User: The target is a RusA family crossover junction endodeoxyribonuclease from Bacillota.

Target sequence: MVPPTATAQQHKISKGRFYDPPEVKAARAKLIANLARYKPADKYTGPVRLVTKWCFPITGKHKDGEYKYTRPDTDNLQKLLKDCMTACGYWVDDALVCSEVVEKFWAAVPGIYICIDAI

Starting minibinder sequence: HMFIIVFEDPKTGLEIGGRYDSRAGGEIEINLRAENISEARAERIARRLEAALGSRVSLRRVSEDFFRVTVPALPEVVRRLGALEESGEVMRLQ

Computed backbone of the complex, before any changes:
Amino acid sequence: MVPPTATAQQHKISKGRFYDPPEVKAARAKLIANLARYKPADKYTGPVRLVTKWCFPITGKHKDGEYKYTRPDTDNLQKLLKDCMTACGYWVDDALVCSEVVEKFWAAVPGIYICIDAI
Amino acid sequence: HMFIIVFEDPKTGLEIGGRYDSRAGGEIEINLRAENISEARAERIARRLEAALGSRVSLRRVSEDFFRVTVPALPEVVRRLGALEESGEVMRLQ
């Protein structure tokens, strides 16, 4: 899948009402669909290390494998990802993620890589 | 130990997704998805995977738009898949 550019930080609204914009909901639904397809038979119940590589479609003069140093922010991407992984049943609670590496790239073929290791 | 890959080539409409979970003791699964994907195209991708991983793979049509590749999770195969991931070559299945 193409990595999302819309993330959780965009869903705050005035008048004390809080809701997700349509683009955030669409990004969440697409991510859940892909994650559900590959979920493990058994949840992780102990501490884990999570490694994520977000590979965005190249724009401009960027090169394949170059670090992407524009938005979206890695913390927003990881919050969306971990929320979706929890909902799909990868672990009992995302608090179990004790060690985390995230990288963000420009890529000729866009996608997401996820690795989970028990600690 | 678990890997998941979910990649898409927007130029060709090919989606390549994969999973390996050492806890399940299973094989590496690589799913090839494209609208009306031909057997010839899936066979070509499977042969390229065999060359890259140094192992024979099993190829099965699941539906009109979907083939599944399975490959033994032998230590050398897992190591080669990890190396392709490090280099980004798995992201360019053509």
């Amino acid at each position: 899948m193409v990595p999302p550019t819309a993330t959780a930080q965009q869903h705050k609204i005035s008048k004390g009402r809080f809701y997700d914009p349509p683009e955030v909901k669409a990004a969440r639904a697409k991510l859940i669909a892909n994650l559900a397809r590959y979920k493990p038979a058994d949840k992780y119940t102990g501490p884990v290390r999570l490694v994520t590589k977000w590979c965005f479609p190249i724009t401009g003069k960027h090169k394949d494998g170059e670090y992407k140093y524009t938005r979206p922010d890695t913390d927003n991407l990881q919050k969306l990802l971990k929320d979706c992984m929890t909902a799909c049943g990868y672990w009992v609670d995302d608090a179990l993620v004790c060690s985390e590496v995230v990288e963000k790239f420009w890529a000729a073929v866009p996608g997401i890589y996820i690795c989970i290791d028990a600690i | 130990h678990m890997f998941i890959i979910v990649f898409e080539d927007p130029k060709t409409g090919l989606e390549i997704g994969g999973r390996y979970d050492s806890r399940a003791g299973g094989e590496i699964e690589i799913n090839l998805r494209a609208e009306n994907i031909s057997e010839a195209r899936a066979e070509r991708i499977a042969r390229r995977l065999e060359a890259a991983l140094g192992s024979r793979v099993s190829l099965r049509r699941v539906s009109e738009d979907f083939f599944r590749v399975t490959v033994p999770a032998l230590p050398e195969v897992v190591r080669r898949l990890g190396a392709l991931e490090e280099s980004g070559e798995v992201m360019r299945l053509q």

Reply: All structures and changes in binding described here are predictions, not measurements.

User: The first trial is R92K, with the starting binder as the reference. Arg92, in binder helix 3, forms a salt bridge with target Asp64. Could this mutation cost the binder some grip?

Reply: No, the predicted grip stays as before, and the reference stands. Lys92 keeps the charge but finds no lasting partner, suggesting that the bridge contributes little.

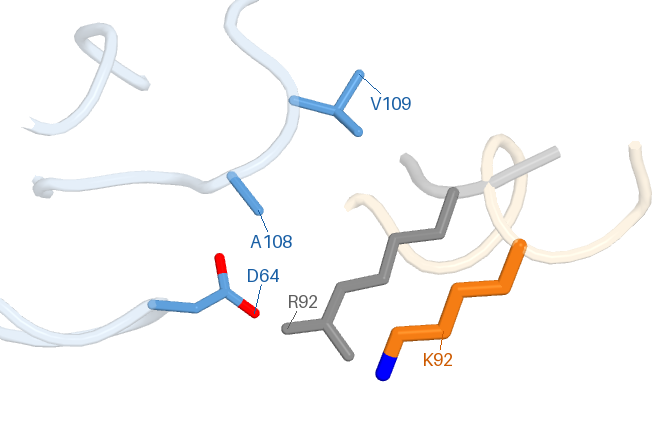
R92K is shown with the old side chain in gray, the new in orange, and target Asp64, Ala108 and Val109 in blue. Each close-up shows one of several predicted models, with close polar atoms joined by dashes; the discussion ignores those that don't recur across predictions.

User: Glu8, in binder strand 1, rests against target Met1 and shares a backbone hydrogen bond with Pro110. If I order E8W, should I expect better or worse binding?

Reply: Worse; predicted binding drops. Trp8 keeps the backbone bond but shifts onto target Val2, while binder Arg19 loses its hydrogen bond to the target's Lys39 backbone. The bulky ring may disturb how the binder sits.

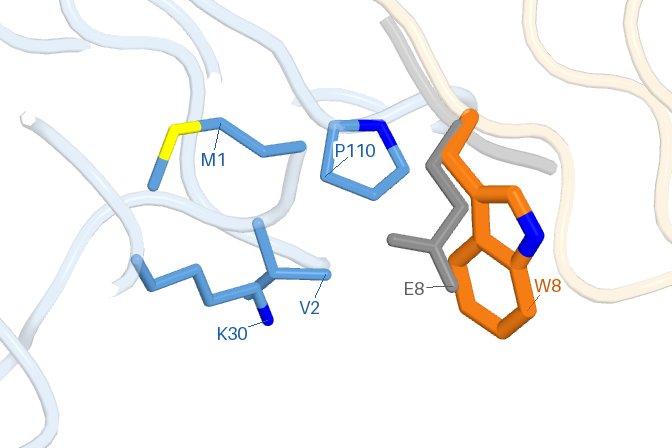
E8W is shown with target Met1, Val2, Lys30 and Pro110.

User: Binder His1, in the terminal loop, touches and hydrogen-bonds to target Asp117. Is H1M affinity-enhancing, affinity-reducing or neutral?

Reply: Affinity-enhancing in the prediction, so H1M enters the reference. The methionine only grazes target Tyr44, Cys115, Ile116 and Asp117, which hardly explains the gain. Neighboring binder Met2 now reaches target Tyr90, so the strand's end may settle better.

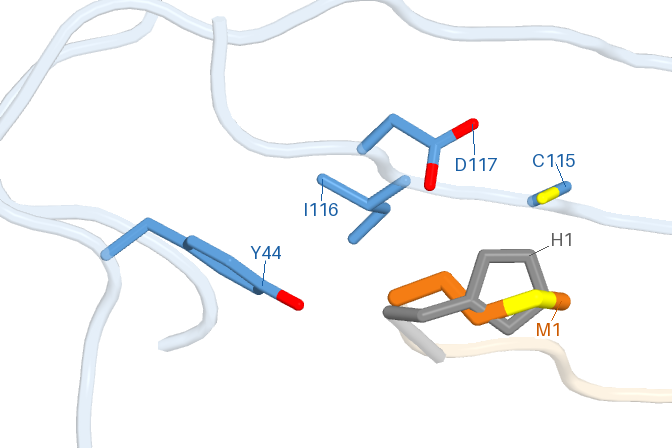
H1M is shown with target Tyr44, Cys115, Ile116 and Asp117.

User: Met2, in binder strand 1, nestles against target Pro40, Tyr44 and Tyr90. Binder loop residue Arg23 touches Tyr44 and hydrogen-bonds to the target's Asp42 backbone. Would M2I+R23M hold on more firmly?

Reply: No, less firmly, as modelled. Ile2 retains a backbone bond to target Ile116 but misses Tyr90, and Met23 makes no stable contact. Either the shorter, branched isoleucine or the loss of arginine's hydrogen bond could be responsible.

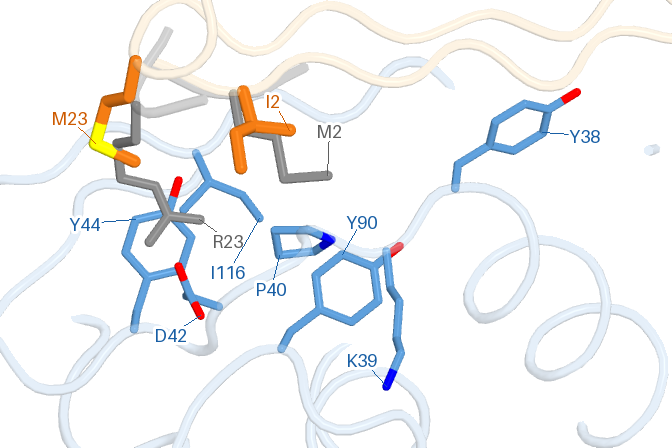
M2I+R23M is shown with target Pro40, Asp42, Tyr44, Tyr90 and Ile116.

User: Gly82, in binder helix 2, only brushes target Lys53 and Tyr113. Could G82A loosen the grip?

Reply: No, the computed grip is much the same, so Gly82 stays. Alanine's methyl group meets target Tyr113, but apparently adds too little to matter.

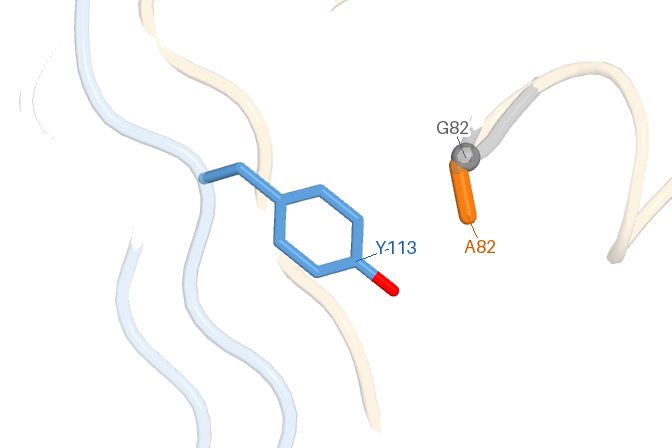
G82A is shown with target Tyr113.

User: Binder Met2 lies against target Pro40, Tyr44 and Tyr90, and Glu85, in binder helix 2, against Tyr113. Does M2F+E85A bind better or worse than the reference?

Reply: Neither; predicted binding is about the same, and the pair is set aside. Phe2 adds contacts with target Lys39 and Ile116, while Ala85 still touches Tyr113. Binder Ile4 loses target Tyr90, so the larger ring may simply redistribute the packing.

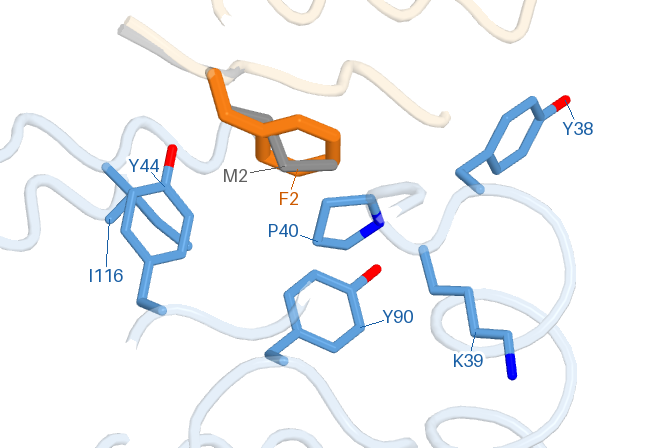
M2F is shown with target Lys39, Pro40, Tyr44, Tyr90 and Ile116.

User: Binder Glu8 now touches target Met1 and Val2 and forms a salt bridge with Lys30. Glu86, in binder helix 2, forms one with target Lys53. How would you classify E8D+E86D?

Reply: Neutral, by prediction. The shorter Asp8 keeps target Met1 but loses Val2 and Lys30, suggesting those contacts are dispensable. Asp86 preserves its bridge, though it lies near the target's similarly charged Glu103.

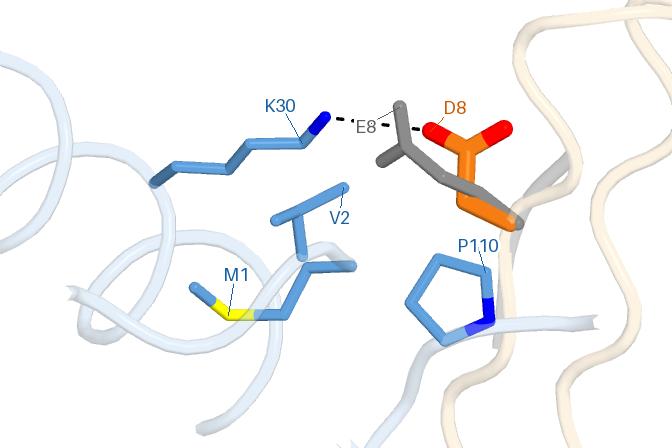
E8D is shown with target Met1, Val2, Lys30 and Pro110.

User: In binder strand 2, Arg19 leans on target Tyr38 and hydrogen-bonds to the Lys39 backbone, while Asp21 skims target Pro40 and Tyr44. Would R19M+D21M give a firmer hold?

Reply: No, the predicted hold is far weaker. Met19 scarcely reaches Tyr38, Met21 has no consistent partner, and binder Phe7 loses target Cys55 and Pro110. Methionine cannot replace arginine's side-chain hydrogen bond, which is a plausible cause, but neither mutation is tested alone.

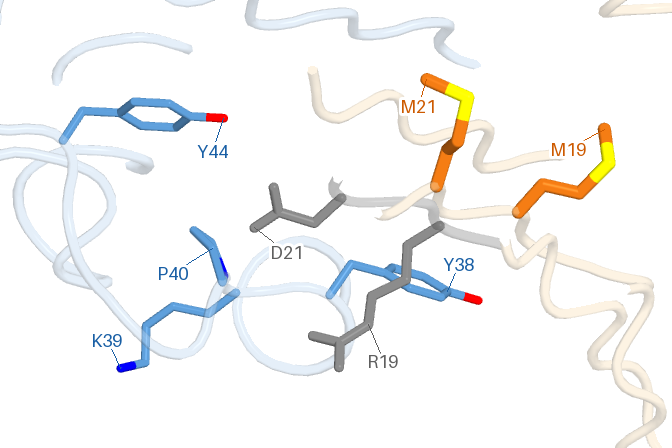
R19M+D21M is shown with target Tyr38, Lys39, Pro40 and Tyr44.

User: Binder Gly82 still makes only glancing contact with target Lys53 and Tyr113. Could G82Q cost some grip?

Reply: No, the modelled grip tightens, and G82Q joins H1M in the reference. Gln82 hydrogen-bonds to target Tyr113, and binder Glu86 also settles against that ring. Since alanine makes little difference here, glutamine's reach and polar amide probably matter.

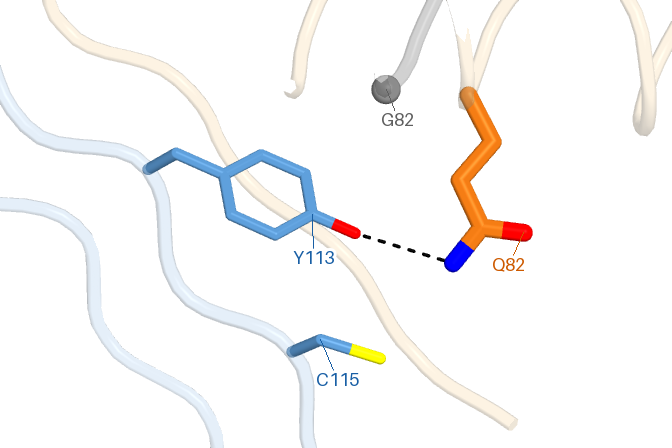
G82Q is shown with target Tyr113 and Cys115.

User: Binder Ile5, in strand 1, sits against target Tyr113, which binder Glu85 now only grazes. I'm considering ordering I5F+E85A. Is it better or worse?

Reply: Better; predicted binding improves, and both mutations enter the reference. Ala85 fits against Tyr113, while Phe5 only brushes target Ile112 and Tyr113. Binder Ile4, Val6 and Asn31 gain contacts with target Ile114, Met1 and Tyr38, respectively, although some packing against Ile112 disappears. The pair may seat the binder better, but neither mutation can take sole credit.

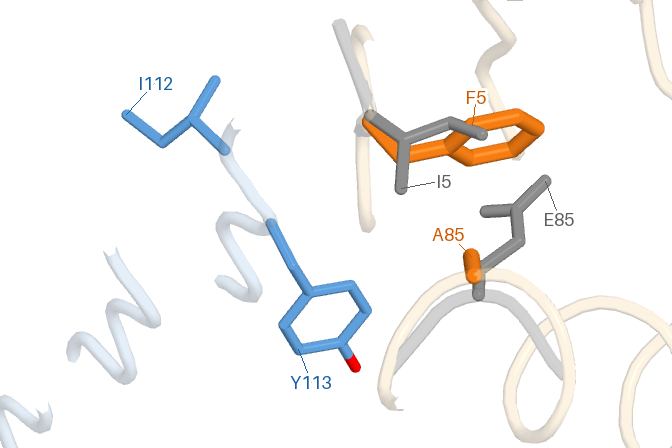
I5F+E85A is shown with target Ile112 and Tyr113.

User: Binder Met2 contacts target Pro40, Tyr44, Tyr90 and Ile116. Asn31, in binder strand 3, touches and hydrogen-bonds to target Tyr38. Which class does M2F+N31R fall into?

Reply: It is predicted to be neutral, leaving the reference unchanged. Phe2 adds target Lys39. Arg31 lies against target Tyr38 and Arg37, but loses the hydrogen bond and brings positive charges together. Gains and costs may cancel.

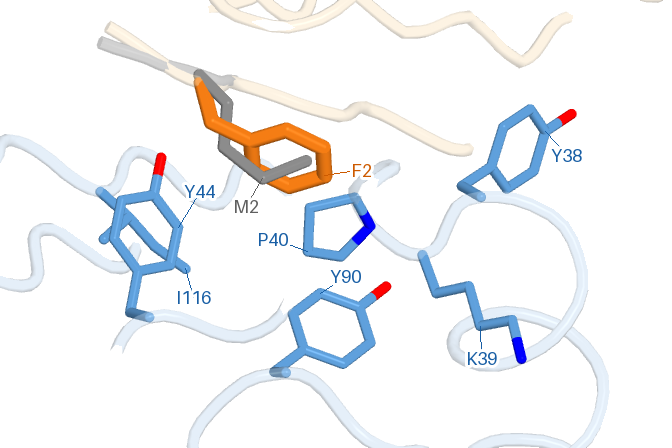
M2F is shown with target Tyr38, Lys39, Pro40, Tyr44, Tyr90 and Ile116.

User: Binder Glu86 touches target Tyr113 and forms its salt bridge with Lys53. Would E86D alone hold more firmly?

Reply: No, the expected hold is about as firm as before. Asp86 keeps both partners and the bridge, so either length of acidic side chain seems to serve.

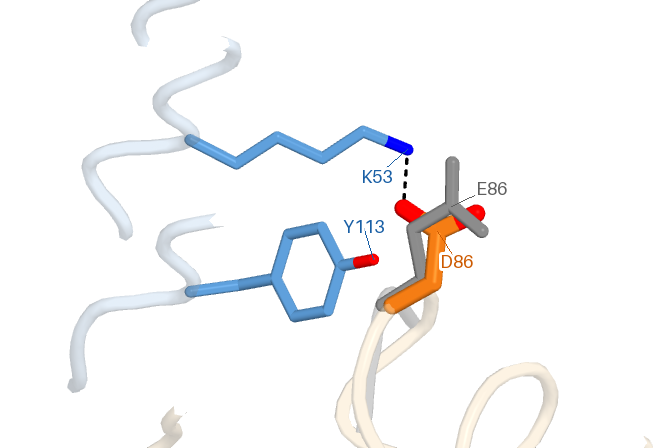
E86D is shown with target Lys53 and Tyr113.

User: Ile4, in binder strand 1, sits among target Tyr38, Tyr90 and Ile114. Arg68, in binder strand 5, has no persistent target contact. Could I4S+R68D weaken the grip?

Reply: No, the predicted grip is about the same. Ser4 gives up packing against Tyr90 and Ile114, but retains Tyr38 and a backbone bond with Ile114. New contacts elsewhere, including binder Asp21 with target Pro40 and Ala41, may compensate.

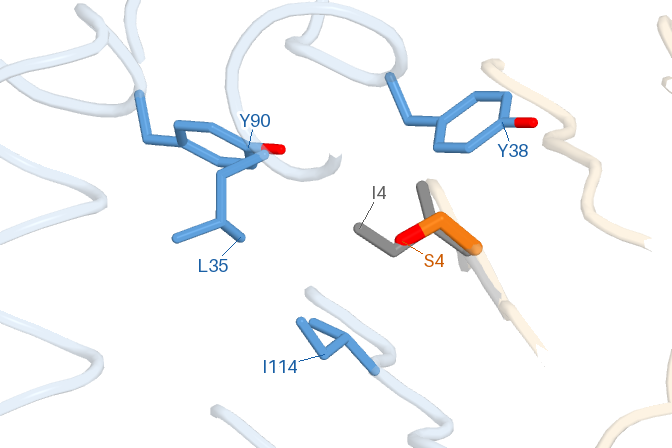
I4S is shown with target Leu35, Tyr38, Tyr90 and Ile114.

User: Binder Glu8 currently touches target Met1 and pairs its backbone with Pro110. Would E8L be a better or worse binder to order?

Reply: Neither; computed binding is similar. Leu8 keeps both interactions, which suggests this position needs no negative charge.

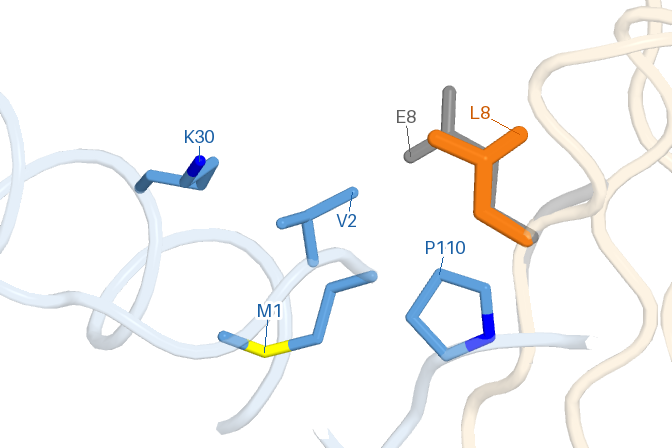
E8L is shown with target Met1, Val2, Lys30 and Pro110.

User: Val6, in binder strand 1, contacts target Met1, Asn34 and Tyr38, and binder Asn31 hydrogen-bonds to that tyrosine. Does V6S+N31L enhance affinity, reduce it or leave it alone?

Reply: It is neutral in the prediction. Ser6 keeps the backbone bonds to target Met1 and Ile112, and its hydroxyl bonds to Asn34 and the Met1 backbone. Leu31 rests on target Arg37 and Tyr38. One site trades packing for hydrogen bonds and the other does the reverse, perhaps evenly.

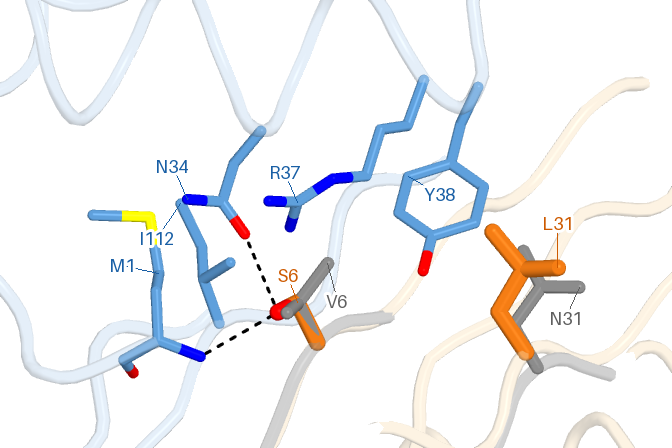
V6S+N31L is shown with target Met1, Asn34, Arg37, Tyr38 and Ile112.

User: Gly17, in binder strand 2, hardly reaches target Tyr38. With G17Q, would the binder hold on more firmly?

Reply: No, about as firmly, as modelled. Gln17 hydrogen-bonds to target Asn34, Arg37 and Tyr38, but binder Ile4, Val6 and Asn31 each lose some of their earlier packing. Those losses, or the cost of stripping water from polar groups, may offset the new bonds.

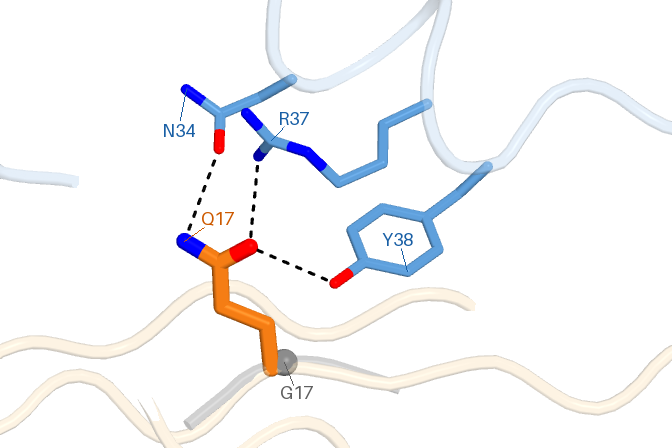
G17Q is shown with target Asn34, Arg37 and Tyr38.

User: Phe3, in binder strand 1, lies against target Tyr113 and Cys115, while Gly18, in binder strand 2, skims target Tyr38. Could F3N+G18M cost some grip?

Reply: Yes, the predicted grip loosens, so the reference stands. Asn3 keeps both partners and hydrogen-bonds to Tyr113, while Met18 only grazes Tyr38. Binder Ile4, Asp9 and Gln82 lose packing against target Ile114, Val109 and Tyr113, respectively. Removing the aromatic ring or crowding the glycine site could each be the cause.

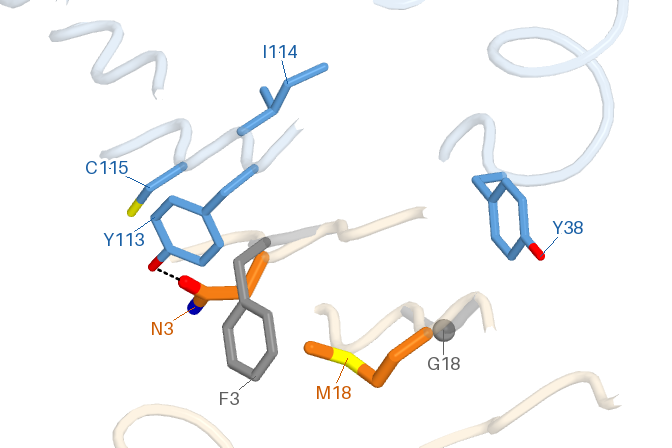
F3N+G18M is shown with target Tyr38, Tyr113, Ile114 and Cys115.

User: Which design is best overall?

Reply: The binder carrying H1M+I5F+G82Q+E85A, which has a confidently modelled interface and is predicted to bind far better than the start.

Its sequence: MMFIFVFEDPKTGLEIGGRYDSRAGGEIEINLRAENISEARAERIARRLEAALGSRVSLRRVSEDFFRVTVPALPEVVRRLQALAESGEVMRLQ

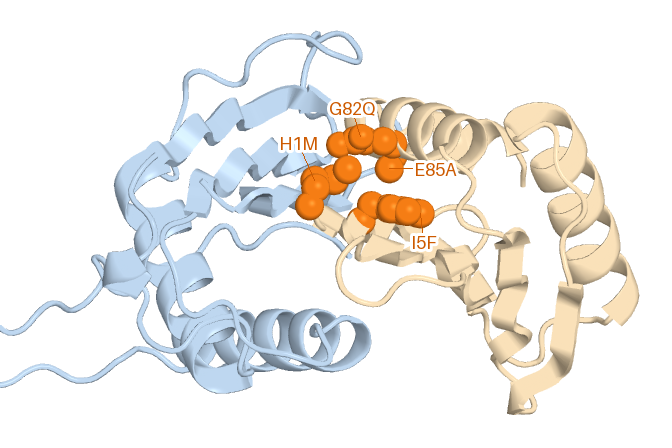
The final complex is shown with the target in pale blue, the binder in pale orange, and the side chains changed by H1M+I5F+G82Q+E85A as orange spheres.

User: What does this target want from a binder?

Reply: The predictions favor a strand that pairs with the target's own, through backbone bonds from binder positions 2, 4, 6 and 8 to target Ile116, Ile114, Ile112 and Pro110. Along it, they prefer methionine to histidine at position 1. Methionine or phenylalanine at 2 covers target Pro40, Tyr44 and Tyr90, while positions 4 and 6 accept serine in the pairs tried.

Around target Tyr113, the favored arrangement has binder Phe3, a hydrogen-bonding glutamine at 82, and Phe5 together with a small Ala85. Either acidic residue at 86 pairs with target Lys53. Binder Arg19 and Arg23 hydrogen-bond to the target backbone at Lys39 and Asp42, and appear worth keeping, along with binder Asp21.

The predictions argue most strongly against R19M+D21M, and also against M2I+R23M, F3N+G18M and a bulky tryptophan at 8. The salt bridges from binder positions 8 and 92 seem optional, and extra hydrogen bonds, like those from Gln17, do not by themselves ensure better predicted binding.